# Designing a nanobody against a dinitrogenase iron-molybdenum cofactor biosynthesis domain

The target is a dinitrogenase iron-molybdenum cofactor biosynthesis domain-containing protein from Actinomycetota, possibly a single domain of it.

Target sequence: MIVCVPVLPDGTVDPRWGRADRLAVADVEDGRVRSWEEHQVDWSVRHDEGSAARHHARVARFLLDHHVHDVVAHHVGEGMVRQLGIMKVVLHLGAEGDARAAVVRALASDTAPPGRPALLEGPADSDSTGVGPATPPTA

Starting nanobody, numbered sequentially along the chain: QVQLVESGGGLVQAGGSLRLSCAASGFPELWGIMAWYRQAPGKEREWVAAIYLQLGIIKYADSVKGRFTISRDNAKNTVYLQMNSLKPEDTAVYYCYVKQVEEYWGQGTQVTVSA

All structures and outcomes are computed rather than measured, with each effect judged by comparing the scores of predicted interfaces.

## CDR1 and CDR2

What happens with Gly32Tyr, in the nanobody's CDR1? By the score, it is far inferior to the starting design, our first reference. Gly32 only grazes the target's Val90, and with tyrosine there, no reliable binding pose is predicted. Glycine needs little room and allows unusual backbone angles, so a large ring may crowd the site or distort the loop.

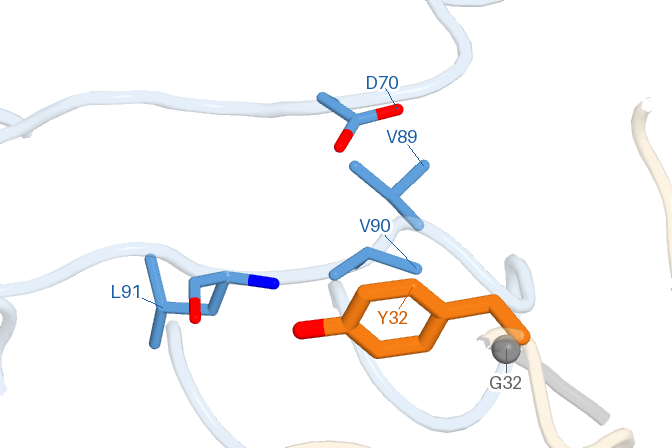
Gly32Tyr overlaid on the earlier pose near target Asp70, Val89, Val90 and Leu91, with the old side chain gray, the new one orange and target residues blue. Dashes in these pictures mark polar contacts in a single prediction; the text follows the consensus of the predictions, so the two can differ.

How does Ile33Glu, one position along, fare? It is inferior by the score. Ile33 rests against Val90 on a target strand, whereas the glutamate design cannot be placed with confidence. A negative charge is probably a poor neighbor for that hydrophobic side chain, and the target's nearby Asp110 may repel it.

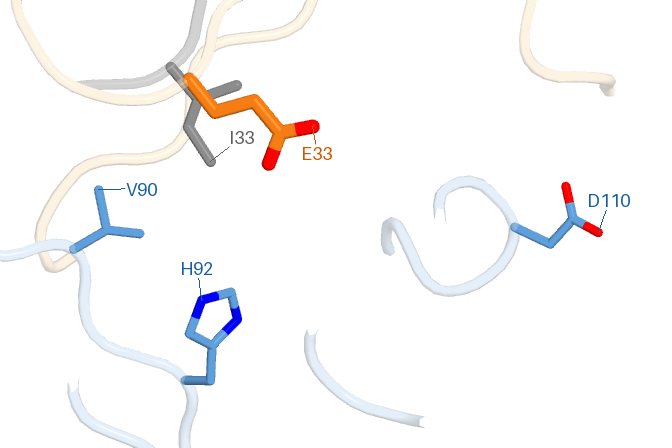
Ile33Glu with target Val90, His92 and Asp110.

Moving to CDR2, what does Tyr52Leu+Leu55Ile do? The score puts it far below the reference. Tyr52 and Leu55 both lie against the target's Met1, and Leu55 also reaches His69. After the substitutions, the predicted pose is uncertain. Losing the ring or moving a branch closer to the backbone could each spoil the fit, and this design cannot separate the two.

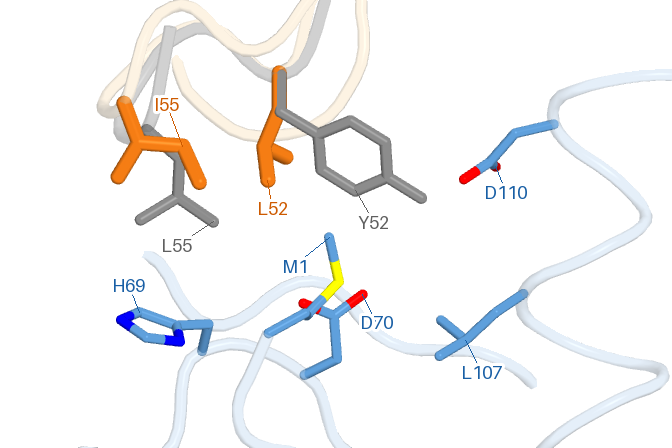
Tyr52Leu+Leu55Ile overlaid on the earlier pose, with target Met1, His69 and Asp70.

Back in CDR1, how does Gly32Val compare? This design is also far inferior by the score. The glycine's light touch on target Val90 again gives way to an unreliable pose. Since valine is much smaller than tyrosine yet fares badly too, the position seems either very tight or dependent on glycine's flexibility. The starting design remains the reference.

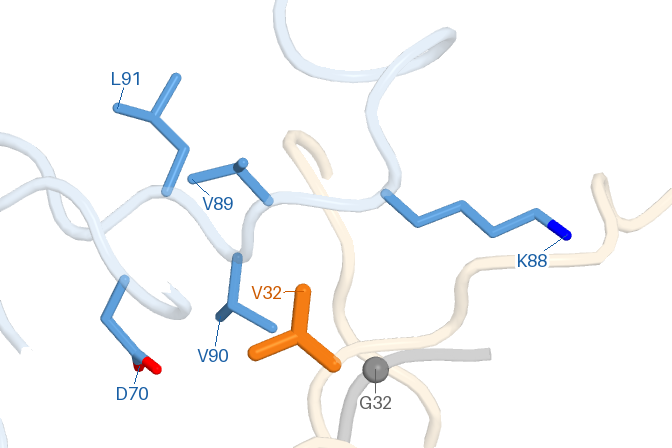
Gly32Val overlaid on the earlier pose, with target Lys88, Val89, Val90 and Leu91.

## CDR3 and CDR2

What comes of reversing a charge in CDR3 with Glu102Arg? The design is superior by the score and becomes the reference. Glu102 has no lasting contact with the target, while Arg102, in a shifted pose, lies against Pro133 near the target's C-terminus. Arginine's long chain can pack against a proline ring, and its charge may suit a target rich in acidic residues, although no salt bridge appears here.

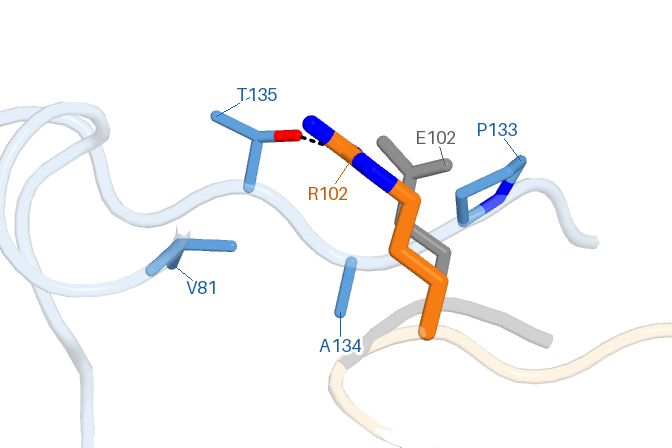
Glu102Arg with target Pro133, Ala134 and Thr135.

And if the neighboring charge is removed, with Glu103Gln? The score is about level, so the reference stays. Glu103 merely brushes the target's Pro133, and Gln103 has no consistent partner. The pose shifts and the nanobody's Ile33 meets target Asp110, with no net benefit. Position 103 appears to contribute little.

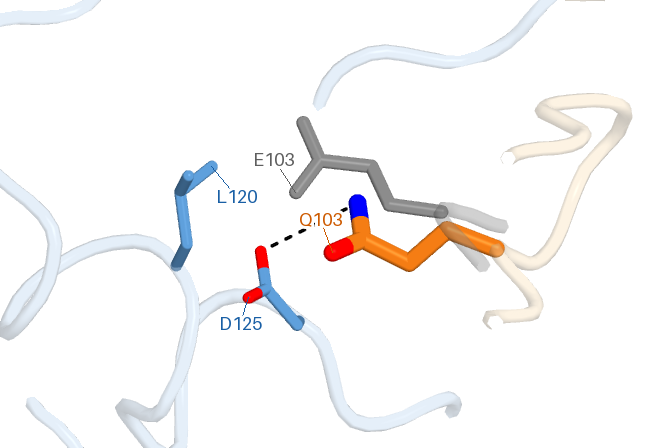
Glu103Gln with target Leu120 and Asp125.

What about Tyr52Val in CDR2? It proves far inferior by the score. Tyrosine lies against the target's Met1, and with valine no dependable pose emerges. With Leu55 untouched this time, a substitution at 52 is enough to do the damage, plausibly because valine is too short to reach across.

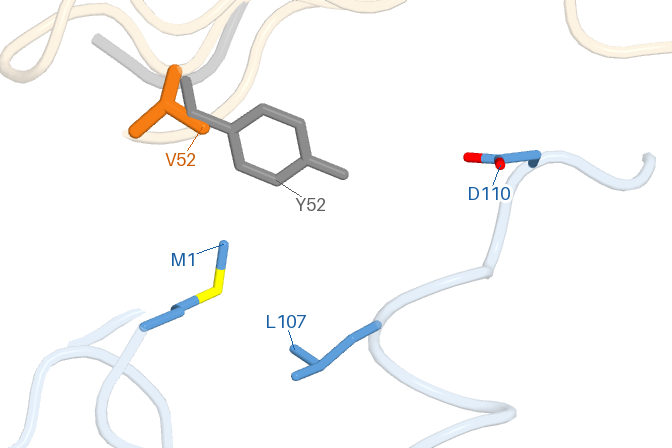
Tyr52Val overlaid on the earlier pose, with target Met1, Leu107 and Asp110.

How does Val101Thr, which swaps a methyl for a hydroxyl in CDR3, affect the design? The score rates it superior, and it is carried forward alongside Arg102. Val101 sits against Val81, Leu84 and Gly85 of a target helix and Leu91 of a strand. Thr101 keeps Leu84 and Leu91, the pose shifts, and the nanobody's Ile33 gains contact with target Asp110. Threonine's similar shape probably preserves the fit, but the local contacts do not explain why it improves on valine.

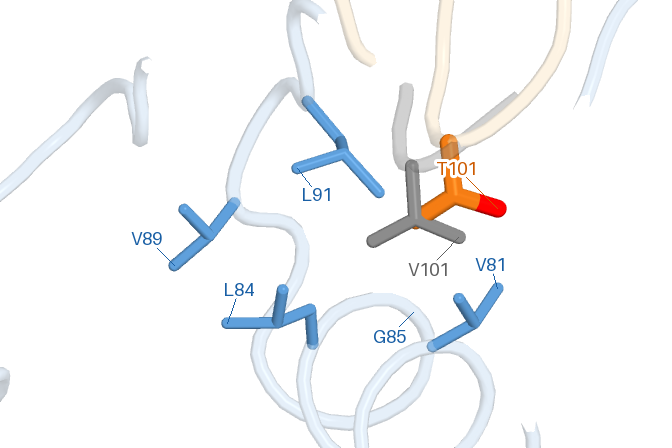
Val101Thr with target Val81, Leu84, Gly85 and Leu91.

What does Thr101Tyr do at the same spot? By the score, the result is far inferior. Threonine nestles against the target's Leu84 and Leu91, but the tyrosine design has no trustworthy pose. Both side chains carry a hydroxyl, so size is the likelier problem: this space between helix and strand seems to accept only a compact residue.

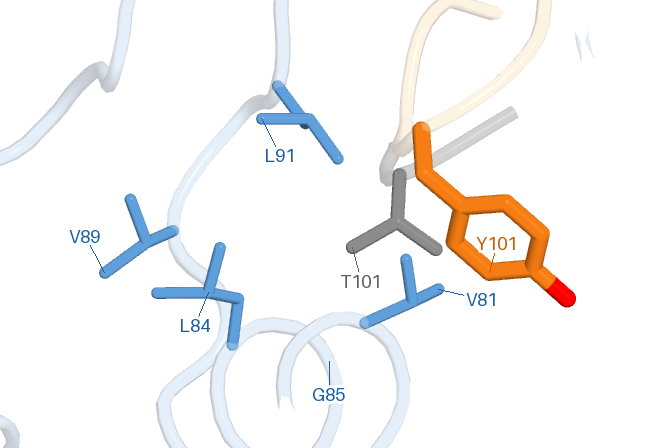
Thr101Tyr with target Val81, Leu84, Val89 and Leu91.

## Across the three CDR loops

How does Ile33Gln+Glu103Gln, spanning CDR1 and CDR3, turn out? It roughly ties with the reference by the score, and neither substitution is kept. Ile33 packs against the target's Val90 and Asp110, while Gln33, in a shifted pose, only skims Val90. Position 103 stays peripheral, going from a faint contact with target Arg116 to faint contacts with Pro114 and Arg116. A neutral polar residue at 33 thus seems tolerable.

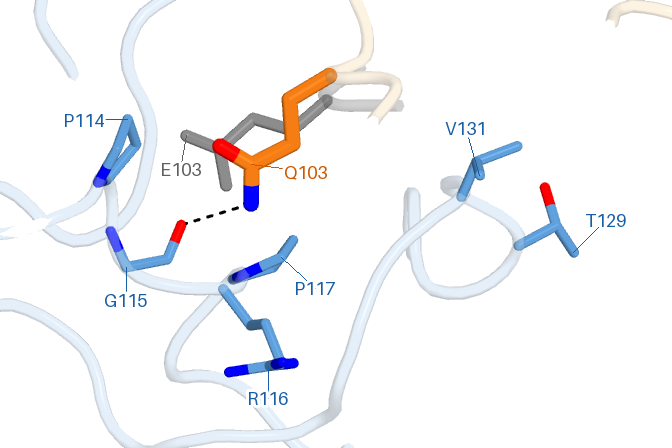
Glu103Gln, one substitution of the pair, with target Pro114, Arg116 and Pro117.

What is the effect of Tyr52Val now that Thr101 is in place? Once more it is far inferior by the score. In this reference, Tyr52 touches the target's Thr111 as well as Met1, and valine again leaves the pose unresolved. The apparent need for reach at 52 persists despite the change in CDR3.

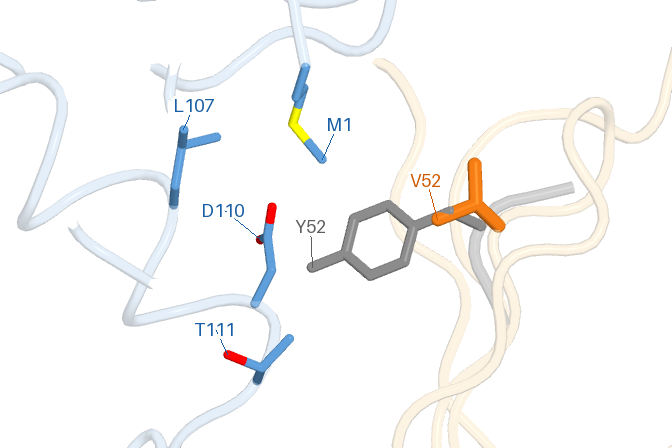
Tyr52Val overlaid on the earlier pose, with target Met1, Asp110 and Thr111.

Where does Arg102Ile, a hydrophobic substitution in CDR3, land? It is inferior to the reference by the score. Arg102 now only grazes the target's Ser128 and Thr129, whereas Ile102 packs against Val131 as the pose moves. A firmer contact therefore need not mean a better design. Arginine outdoes both glutamate and isoleucine while its partners keep changing, which suggests that its charge matters more than any particular packing.

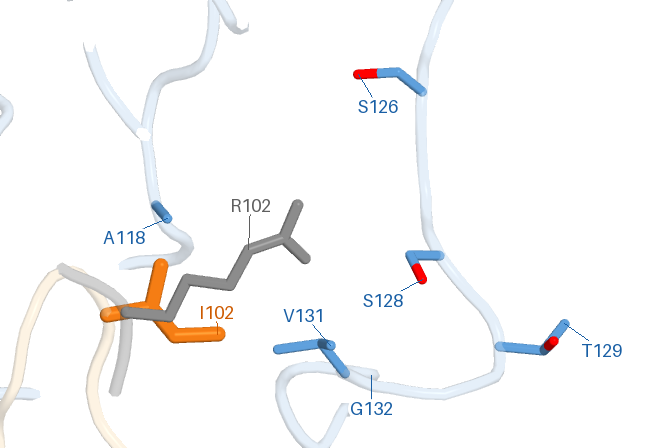
Arg102Ile with target Ser128, Thr129 and Val131.

What does Tyr52Arg+Glu103Gln bring, in CDR2 and CDR3? Far superior by the score, it becomes the reference. Tyr52 lies against the target's Met1 and Thr111. In the shifted pose, Arg52 forms a salt bridge with Asp70, hydrogen bonds to the backbone of His69 and packs against Val90. Arginine suits such a mixed surface, offering a long hydrocarbon stem and a charged tip.

Position 103 just trades a light touch on target Arg116 for one on Leu120. Because Glu103Gln alone makes little difference in an earlier reference, Arg52 is the likely source of the gain, though it is not tested alone.

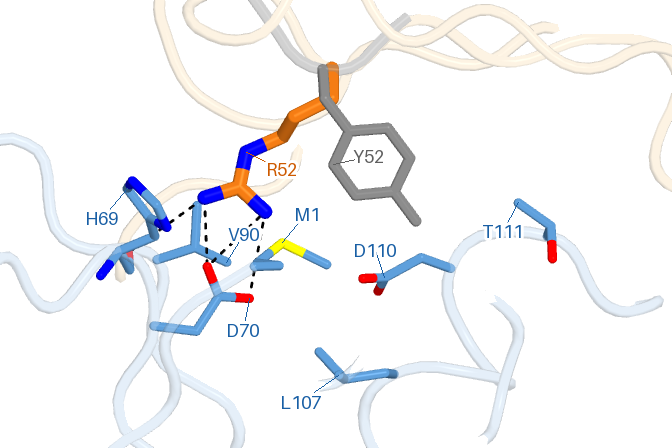
Tyr52Arg, one substitution of the pair, with target Met1, His69, Asp70 and Val90.

In this setting, what does Ile33Gln do on its own? The score ranks it superior, and it joins the reference. Both isoleucine and glutamine pack against the target's Asp110, and the pose shifts, so the contacts alone do not account for the gain. An uncharged amide may be a better neighbor for aspartate than a hydrocarbon or a second acid. The earlier design containing Gln33 only ties, so the benefit may depend on the surroundings, where Ile33 has since lost its contact with target Val90.

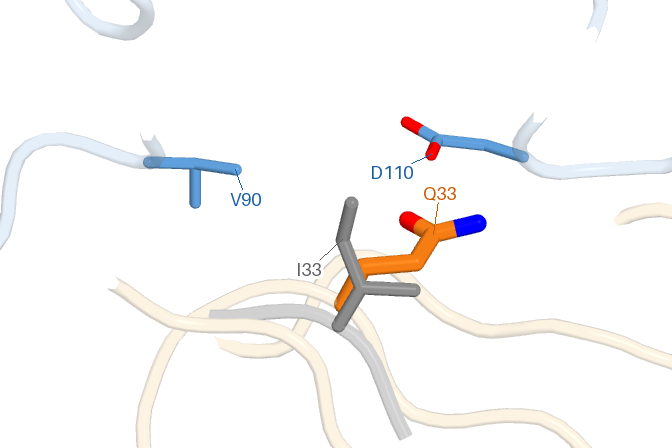
Ile33Gln with target Val90 and Asp110.

What follows from Arg52Leu in CDR2? The design is far inferior by the score, and Arg52 stays. Arginine packs against the target's Met1 and Val90 and pairs with Asp70, while leucine barely reaches Met1. The pose shifts, and the nanobody's framework residue Tyr37 loses its contact with target Pro114. This isolates position 52 and supports the inference that both length and positive charge are valuable there.

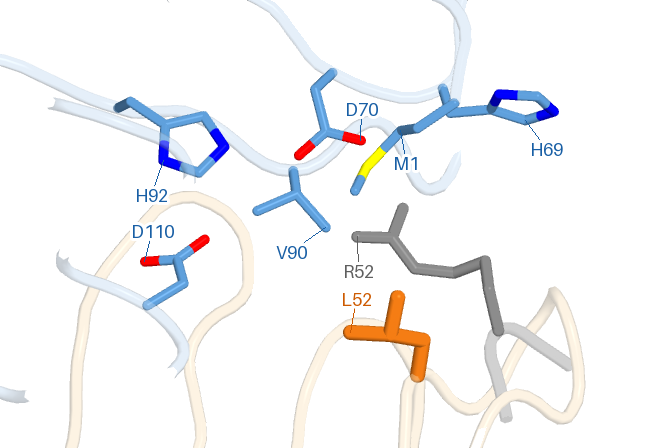
Arg52Leu with target Met1, His69, Asp70 and Val90.

## What the target asks of a binder

The best design is Ile33Gln+Tyr52Arg+Val101Thr+Glu102Arg+Glu103Gln. It is far superior to the start by the score, and its interface is predicted with confidence.

Final sequence: QVQLVESGGGLVQAGGSLRLSCAASGFPELWGQMAWYRQAPGKEREWVAAIRLQLGIIKYADSVKGRFTISRDNAKNTVYLQMNSLKPEDTAVYYCYVKQTRQYWGQGTQVTVSA

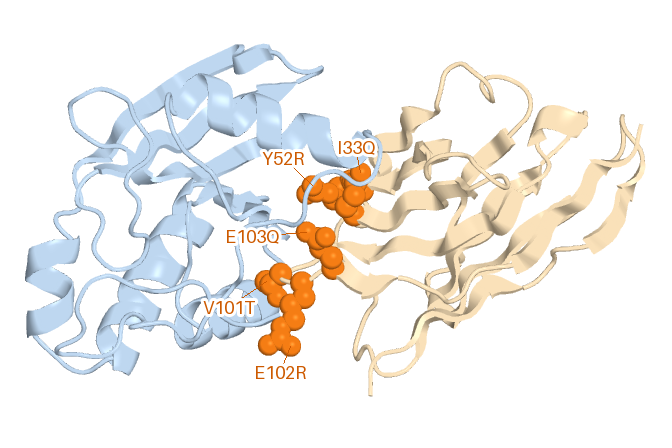
The final complex, with the target pale blue, the nanobody pale orange and side chains that differ from the start as orange spheres.

The predictions favor a binder built around the target strand that runs from Val90 to His92. The nanobody's Trp31 covers Gly85 and Lys88 through Val90, its Gln100 makes a backbone hydrogen bond with Leu91, and its Lys99 hydrogen bonds to His92 and forms a salt bridge with Asp110. Its Glu29 pairs with target Lys88, and Leu55 rests on His69. Framework residues Tyr37, Arg45, Trp47 and Trp105 together cover the target's Thr111 through Pro114. None of these nanobody residues is varied alone, so their roles are inferred from the modelled structure.

Among the tested positions, the predictions favor a long, positive side chain at 52 to reach the target's Asp70 and Val90, and a compact one at 101, preferably threonine, against Val81, Leu84 and Leu91. They also favor glycine at 32, arginine at 102 and, with Arg52 and Gln103 present, glutamine at 33 beside target Asp110. Position 103 accepts glutamate or glutamine about equally. The predictions argue against added bulk at 32, a negative charge at 33, valine or leucine at 52, a large ring at 101, and glutamate or isoleucine at 102.